# Minibinder design against an acyl-CoA dehydrogenase family protein

The target is an acyl-CoA dehydrogenase family protein from Gammaproteobacteria.

Target sequence: ISAVSVGAAERMLDDALRYAVERKQFGQPIASFQLIQAMLADSKAEIYAAKCMVLDAARRRDQGENISTEASCSKMFATEMCGRVADRCVQIH

Starting binder: SRFLREMRRRKEELKREAKRSPEAERHFGRAERIFDRMMRKVEERARERAGDHSEEARRDEEHAERLLNQLLELMLIVIILFVFN

The predicted pose of the binder on its target:
Amino acid sequence: ISAVSVGAAERMLDDALRYAVERKQFGQPIASFQLIQAMLADSKAEIYAAKCMVLDAARRRDQGENISTEASCSKMFATEMCGRVADRCVQIH
Amino acid sequence: SRFLREMRRRKEELKREAKRSPEAERHFGRAERIFDRMMRKVEERARERAGDHSEEARRDEEHAERLLNQLLELMLIVIILFVFN
């Protein structure tokens, strides 16, 4: 389930990146501005971290571990991460 | 616009489902505020670009529509995770 959240965030970031490369302000793509670059990089890092949490929880479950805590942490982090990514994507657009 | 009214209608449907769980309602509220902000941006641009049929305007509209749909997907995910477990 948390993998679905990660996928949604990835899609939002991909579209924001495409928009930033296409959209121009002051004669240049907005992707060239440091504030936009920072939002894209932060979002990419947080998505990667959430993906690592989801994969680690799945690995532990496959090994027979009780992952109740890990699953809850992954669920909450991925959901909060999606909100941050979505917020940045709206700012970029 | 017909698109914006449809997006708002879909959001209200999901909002009713989110009320089934206090936890879902909390997460949904954040996503809803972000969605509403994007809706306002689209509305403002539509007023500023009234009658603009350029390729740039069309591409901007396409990006905005995709983002709004993705925000609805986020809201649906919240409902699935916190209402239906």
């Amino acid at each position: 389930i948390s993998a679905v959240s990660v996928g949604a965030a990835e899609r939002m970031l991909d579209d924001a990146l495409r928009y930033a490369v296409e959209r121009k302000q002051f004669g240049q793509p907005i992707a060239s501005f440091q504030l936009i670059q920072a939002m894209l990089a932060d979002s990419k890092a947080e998505i990667y971290a959430a993906k690592c949490m989801v994969l680690d929880a799945a690995r532990r479950r496959d090994q027979g571990e009780n992952i109740s805590t890990e699953a809850s942490c992954s669920k909450m982090f991925a959901t909060e991460m999606c909100g941050r990514v979505a917020d940045r994507c709206v700012q970029i657009h | 616009s017909r698109f914006l009214r449809e997006m708002r209608r879909r959001k209200e449907e999901l909002k009713r489902e989110a009320k089934r769980s206090p936890e879902a309602e909390r997460h949904f509220g954040r996503a809803e505020r972000i969605f509403d902000r994007m809706m306002r941006k689209v509305e403002e641009r539509a007023r500023e670009r009234a009658g603009d049929h350029s390729e740039e305007a069309r591409r901007d509209e396409e990006h905005a529509e995709r983002l709004l749909n993705q925000l609805l997907e986020l809201m649906l995910i919240v409902i699935i995770l916190f209402v239906f477990n």

The structures and outcomes described here are computed predictions, and none has been tested experimentally.

## The ends of the interface

The first trial makes binder changes R49M and L81V, and predicted affinity comes out far behind the starting design, which remains the incumbent (the best design so far). Binder R49 sits near the like charge of target R23, while binder L81 touches target I1 and forms a backbone hydrogen bond to target K75. Methionine should ease the repulsion, but the variant cannot be placed reliably, so the cause is unclear.

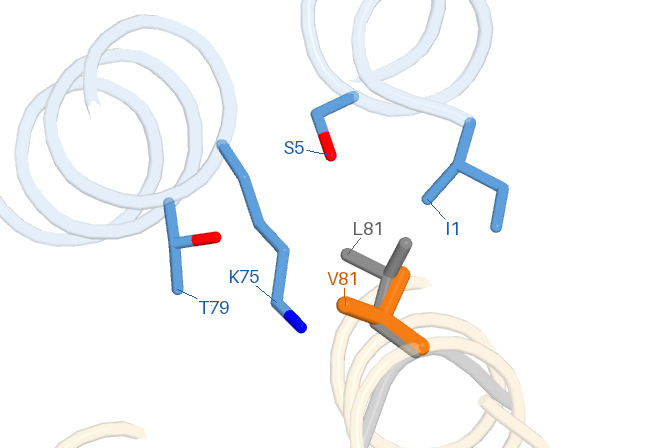
Binder change L81V near target I1, S5, K75 and T79, with the old side chain gray, the new one orange and target residues blue. The close-ups each come from a single predicted structure, whose polar contacts are dashed; the text follows the consensus of the predictions, so the two can differ.

With Q70N and L81V, both on helix 3, modelled affinity decreases. Binder V81 rests against target I1 and K75 but lacks the backbone hydrogen bond. Binder N70 still meets target M12 but loses its hydrogen bond to target D15, plausibly because asparagine is one carbon shorter. Either loss could matter.

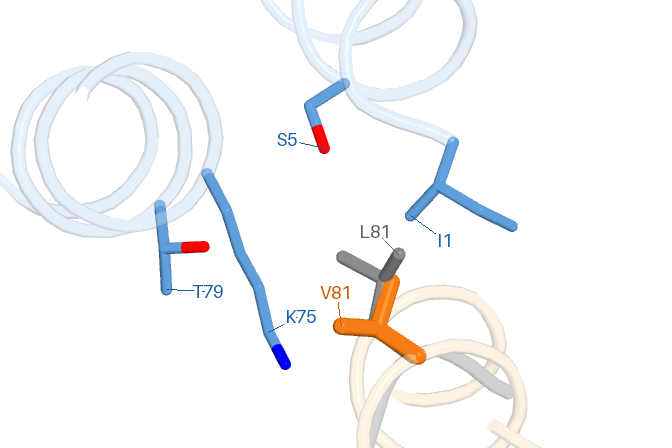
Binder change L81V beside target I1, S5, K75 and T79.

The R30Y and F82D variant is predicted to bind far more loosely. Binder R30 only grazes target E80 and G83, whereas binder F82 lies against target K75, M76 and T79. No dependable pose emerges, but trading that ring for a small, charged group is the likelier cost.

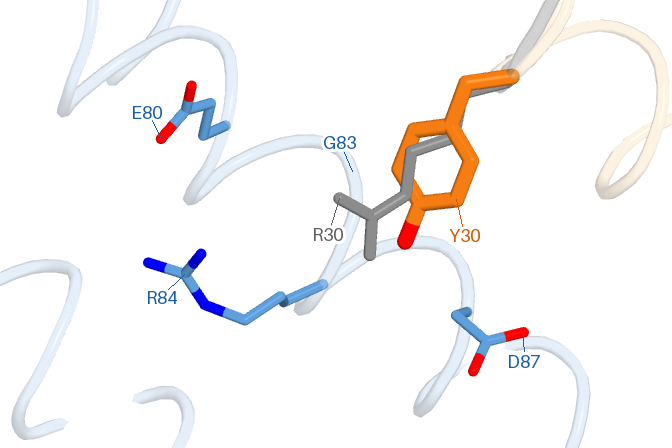
Binder change R30Y with target E80, G83, R84 and D87.

## The polar rim and the nonpolar centre

For K41N, E56S and H63Y, the computed verdict is a severely impaired binder. In the incumbent, binder K41 hydrogen-bonds to the backbone of target V90 and H93, and binder E56 forms a salt bridge with target R23. Binder H63 contacts target R18, Y19 and E22. The variant's placement is uncertain, though the shorter asparagine and serine may fail to reach their partners.

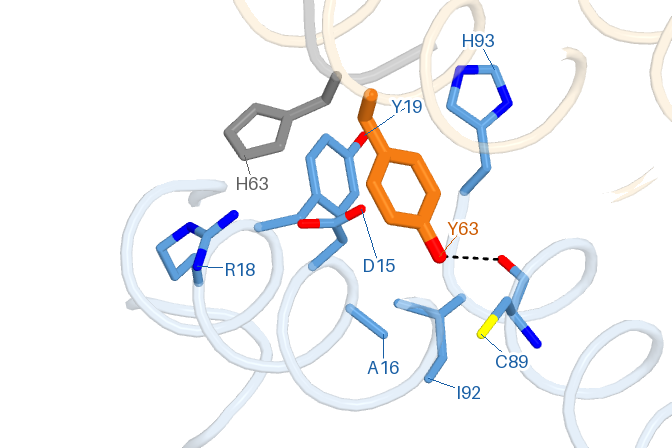
Binder change H63Y among target D15, R18, Y19 and H93.

The predicted affinity of the R59Y, L71R and F82Y variant falls far behind the incumbent, with no trustworthy pose. Binder R59 skims target E22, and binder L71 lies at the edge of target M12, A86 and V90. Arginine may bring an unpaired charge to that nonpolar patch, although the new hydroxyl at binder position 82 could also interfere.

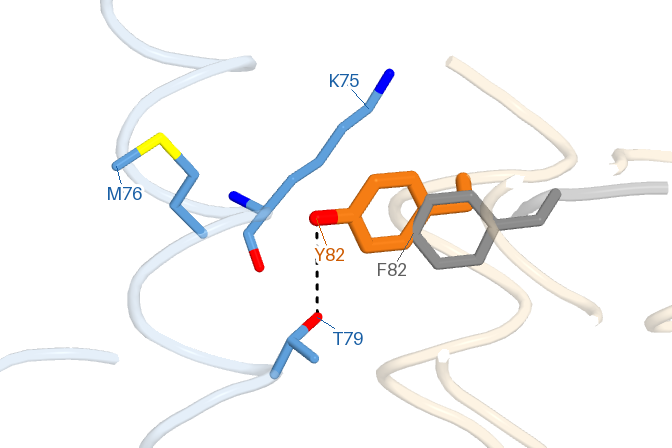
Binder change F82Y with target K75, M76 and T79.

With R30T and I34K on helix 2, computed affinity drops sharply. Binder I34 covers target G83, A86, D87 and V90. Lysine could in principle pair with the aspartate, but this mostly nonpolar surface probably suits isoleucine better. There is no reliable complex in which to check this.

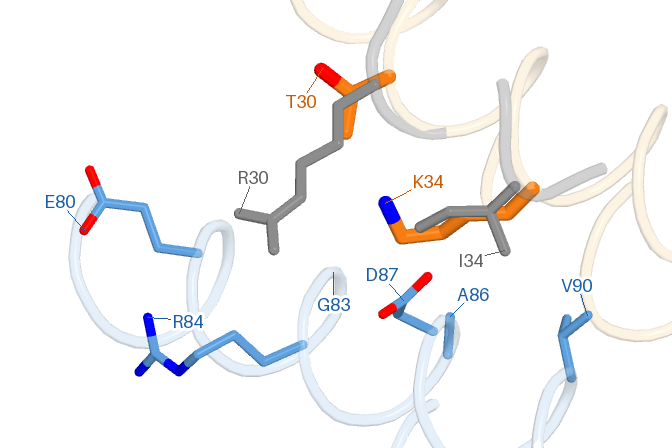
Binder changes I34K and R30T near target E80, G83, A86, D87 and V90.

The E23V and K41A variant is expected to bind much more loosely, and its position on the target is unresolved. Binder E23 only brushes target M76. Alanine cannot replace the hydrogen bonds from binder K41 to the target backbone, which makes their loss the more obvious suspect.

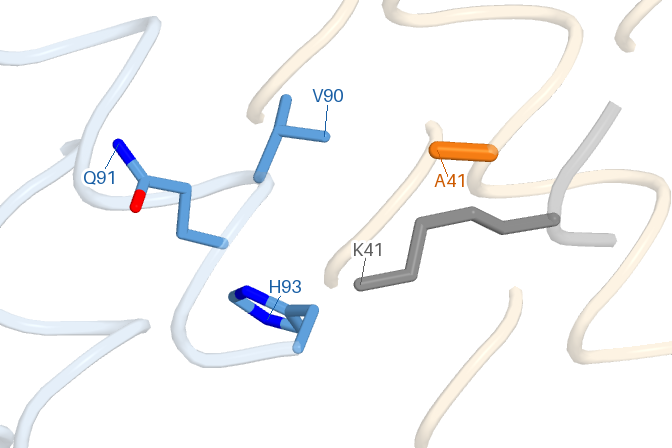
Binder change K41A, laid onto the earlier design's pose, with target V90, Q91 and H93.

R30S, H63I and R66K yield a greatly impaired binder in the prediction, again without a credible pose. Isoleucine cannot reproduce the hydrogen bond from binder H63 to target E22. Lysine keeps the charge of binder R66 but may fit its salt bridge with target D15 less well. Neither effect can be separated from R30S.

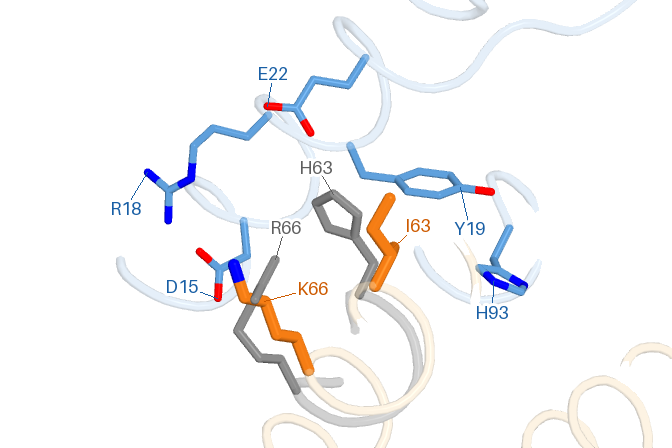
Binder changes H63I and R66K with target D15, R18, Y19 and E22.

## Helix 3 and the periphery

With L74Y and L81G, predicted affinity comes out ahead, and this variant becomes the incumbent. Binder L74 touches target C82, and tyrosine extends that contact to target G83 and A86, while binder I34 loses its contact with target G83. Binder G81 gives up packing against target I1 but keeps the backbone hydrogen bond to target K75. The gain could reflect broader packing, less crowding near the helix end, or both.

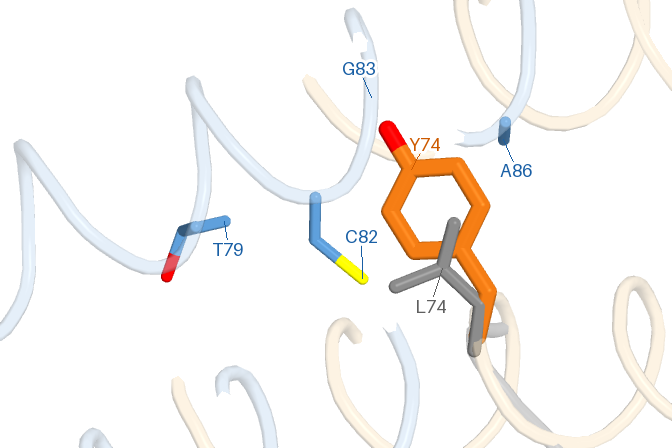
Binder change L74Y with target T79, C82, G83 and A86.

Adding M39I, E65R and N85S increases modelled affinity, and all three are carried forward. Binder positions 39 and 65 make no lasting target contact before or after, and the terminal S85 gains only a faint touch on target K75. The contacts do not explain this improvement.

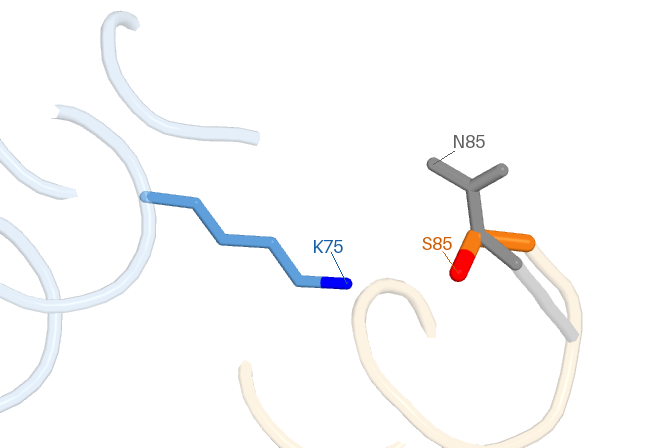
Binder change N85S beside target K75.

The R45Q, H63A and Y74F variant is predicted to bind about as tightly as the incumbent, which stays. Binder Q45 loses arginine's hydrogen bond to the backbone of target H93. Binder A63 still touches target Y19 but drops the hydrogen bonds to target D15 and E22, and binder F74 retains target C82 and G83. These polar groups seem dispensable here, though new contacts from binder K41 to target Q91 and H93 may compensate.

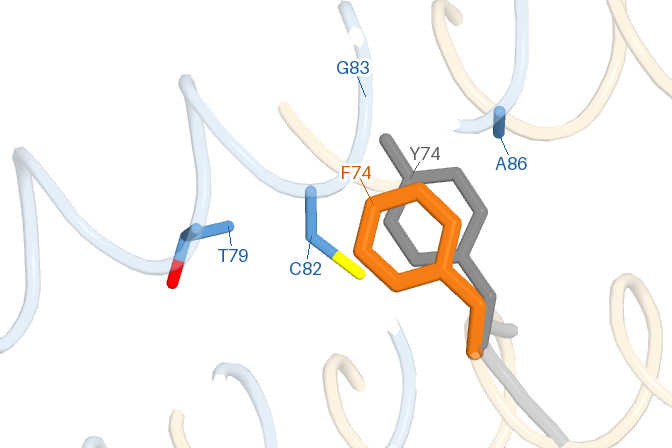
Binder change Y74F with target T79, C82, G83 and A86.

## The surfaces around target H93 and T79

For H27N and R45T, the predicted verdict is a heavily impaired binder. Binder H27 lightly touches target M76, T79 and E80, and asparagine keeps only a marginal contact with T79. Binder T45 loses the hydrogen bond to target H93. That bond also disappears in the previous trial without a net penalty, so its loss alone hardly explains the drop.

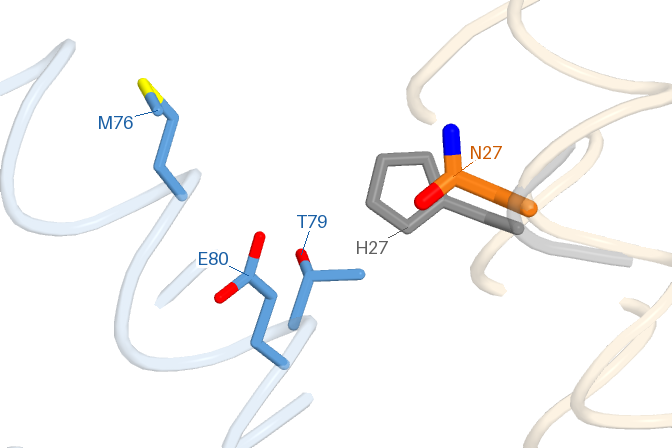
Binder change H27N near target M76, T79 and E80.

The computed affinity of the M38L and I77W variant comes out behind. Binder L38 preserves methionine's contacts with target V90 and H93, but binder W77 keeps target V4 while losing I1. Binder H63 also parts from target R18 and E22, and binder R45 gains hydrogen bonds to target Y19 and H93. This suggests a shift across the interface, perhaps to accommodate the bulky ring.

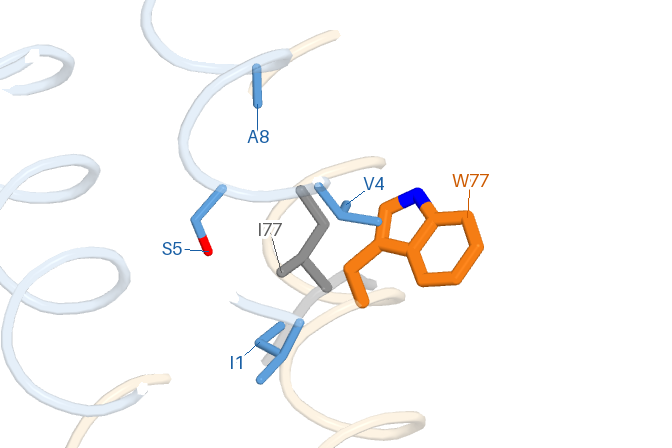
Binder change I77W with target I1, V4, S5 and A8.

With R37W, L67I and Y74R, modelled affinity decreases steeply, and no convincing complex forms. Tryptophan cannot maintain the salt bridge from binder R37 to target D87. Isoleucine reshapes binder position 67, which nestles among target M12, C89, V90 and H93, and arginine brings charge to the position facing target C82. Any of these could be costly.

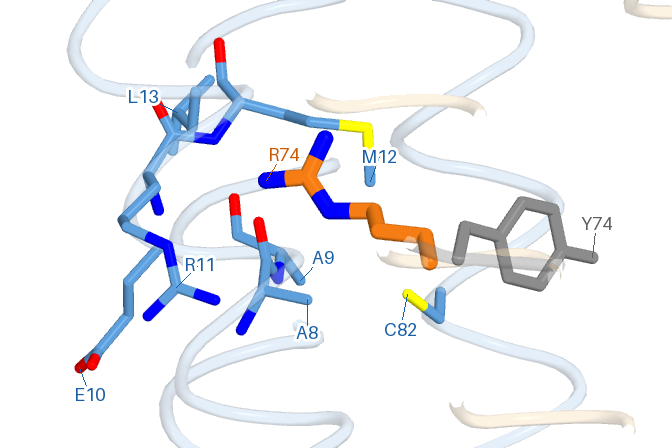
Binder change Y74R, laid onto the earlier design's pose, with target A8, R11, M12 and C82.

The D60Y and G81Y variant is predicted to bind far more loosely. Both rings find partners: binder Y60 meets target Y19 and H93, and binder Y81 meets target I1 and K75. However, the backbone hydrogen bond to target K75 disappears, binder I77 leaves target I1, and binder F82 leaves target T79. The added bulk appears to displace useful contacts.

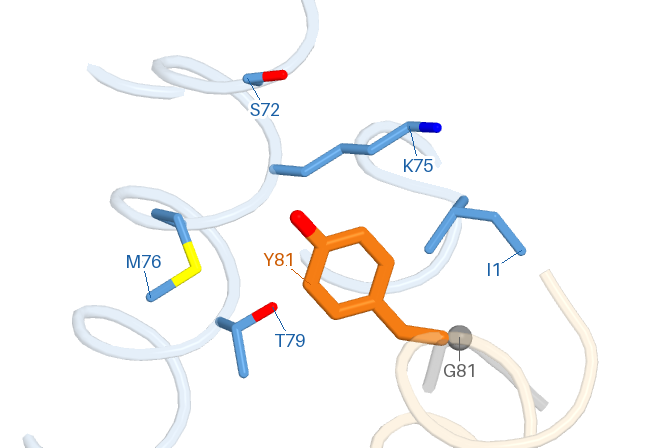
Binder change G81Y among target I1, K75, M76 and T79.

K41M, L67Y and F82M give a much weaker predicted binder, with no settled pose. Methionine offers neither the hydrogen-bonding amine of binder K41 nor the flat ring of binder F82. Tyrosine may also be too large for the space binder L67 fills between target M12 and V90.

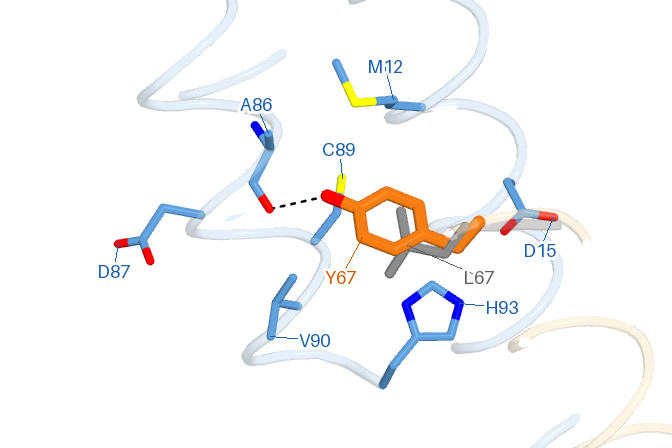
Binder change L67Y with target M12, C89, V90 and H93.

With M38S and L67H, expected affinity trails far behind the incumbent. Binder M38 and L67 approach target V90 and H93 from different helices. The variant cannot be positioned with confidence, but making both residues more polar probably weakens this shared hydrophobic cluster.

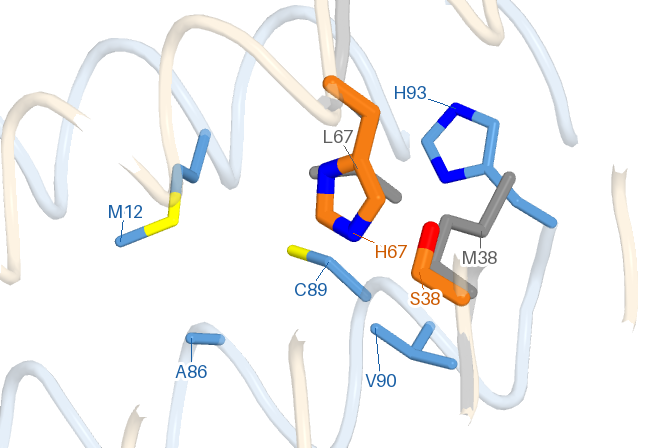
Binder changes L67H and M38S near target M12, C89, V90 and H93.

With R45E and Y74L, predicted affinity increases, and both changes are kept. Binder E45 hydrogen-bonds to target H93, replacing arginine's bond to that residue's backbone, and the restored binder L74 touches only target C82. Binder K41, E56 and D60 gain packing against target H93, R23 and Y19, respectively, while binder H63 loses target R18 and E22. Glutamate may better suit the region near positively charged target R23, but neither change is tested alone.

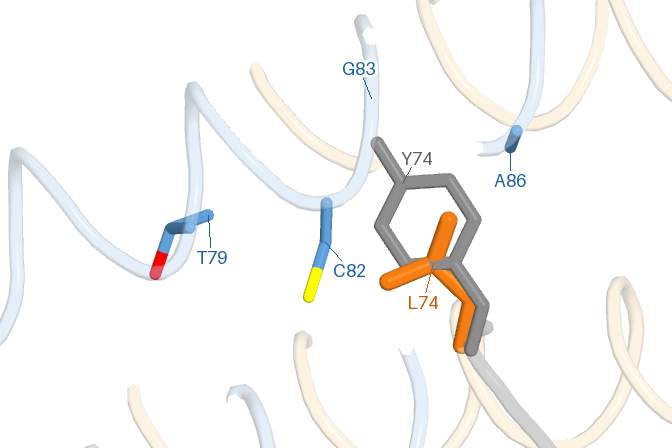
Binder change Y74L with target T79, C82, G83 and A86.

## The whole interface

This last variant is the best overall, with a confidently modelled interface and far better predicted binding than the start. It carries M39I, R45E, E65R, L81G and N85S.

Final binder: SRFLREMRRRKEELKREAKRSPEAERHFGRAERIFDRMIRKVEEEARERAGDHSEEARRDEEHARRLLNQLLELMLIVIIGFVFS

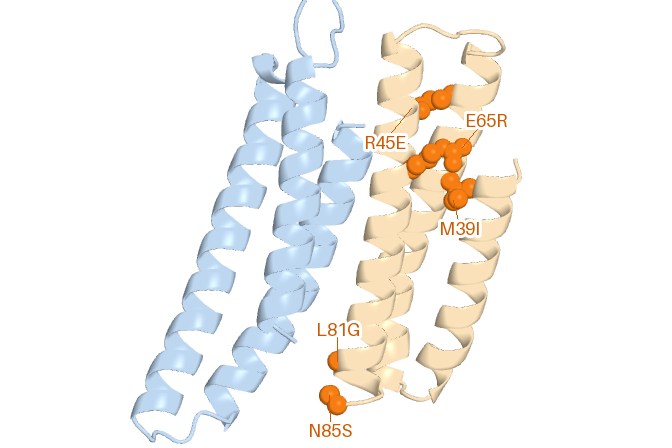
The final complex, with the target pale blue, the binder pale orange and side chains that differ from the start as orange spheres.

The predictions favor a nonpolar centre, with binder I34, M38 and L67 gathered around target V90 and binder L74 against target C82. Tyrosine and phenylalanine also appear tolerated at position 74. Near the end of helix 3, they favor binder I77 against target I1 and V4, glycine at 81 with its backbone bond to target K75, and phenylalanine at 82 across target K75, M76 and T79.

Around that centre, the favored design has complementary polar groups. Binder R37 and R66 pair with target D87 and D15, binder E56 and D60 with target R23, and binder E73 with target R11. Binder K41 hydrogen-bonds to the backbone of target V90 and H93, binder E45 to target H93, and binder Q70 to target D15.

Because every trial combines changes, the cautions for single positions are inferences. The predictions argue against charged or polar replacements at binder positions 34, 38, 67 and 82, against large rings at 77 and 81, and against giving up the hydrogen bonds of binder K41 and Q70.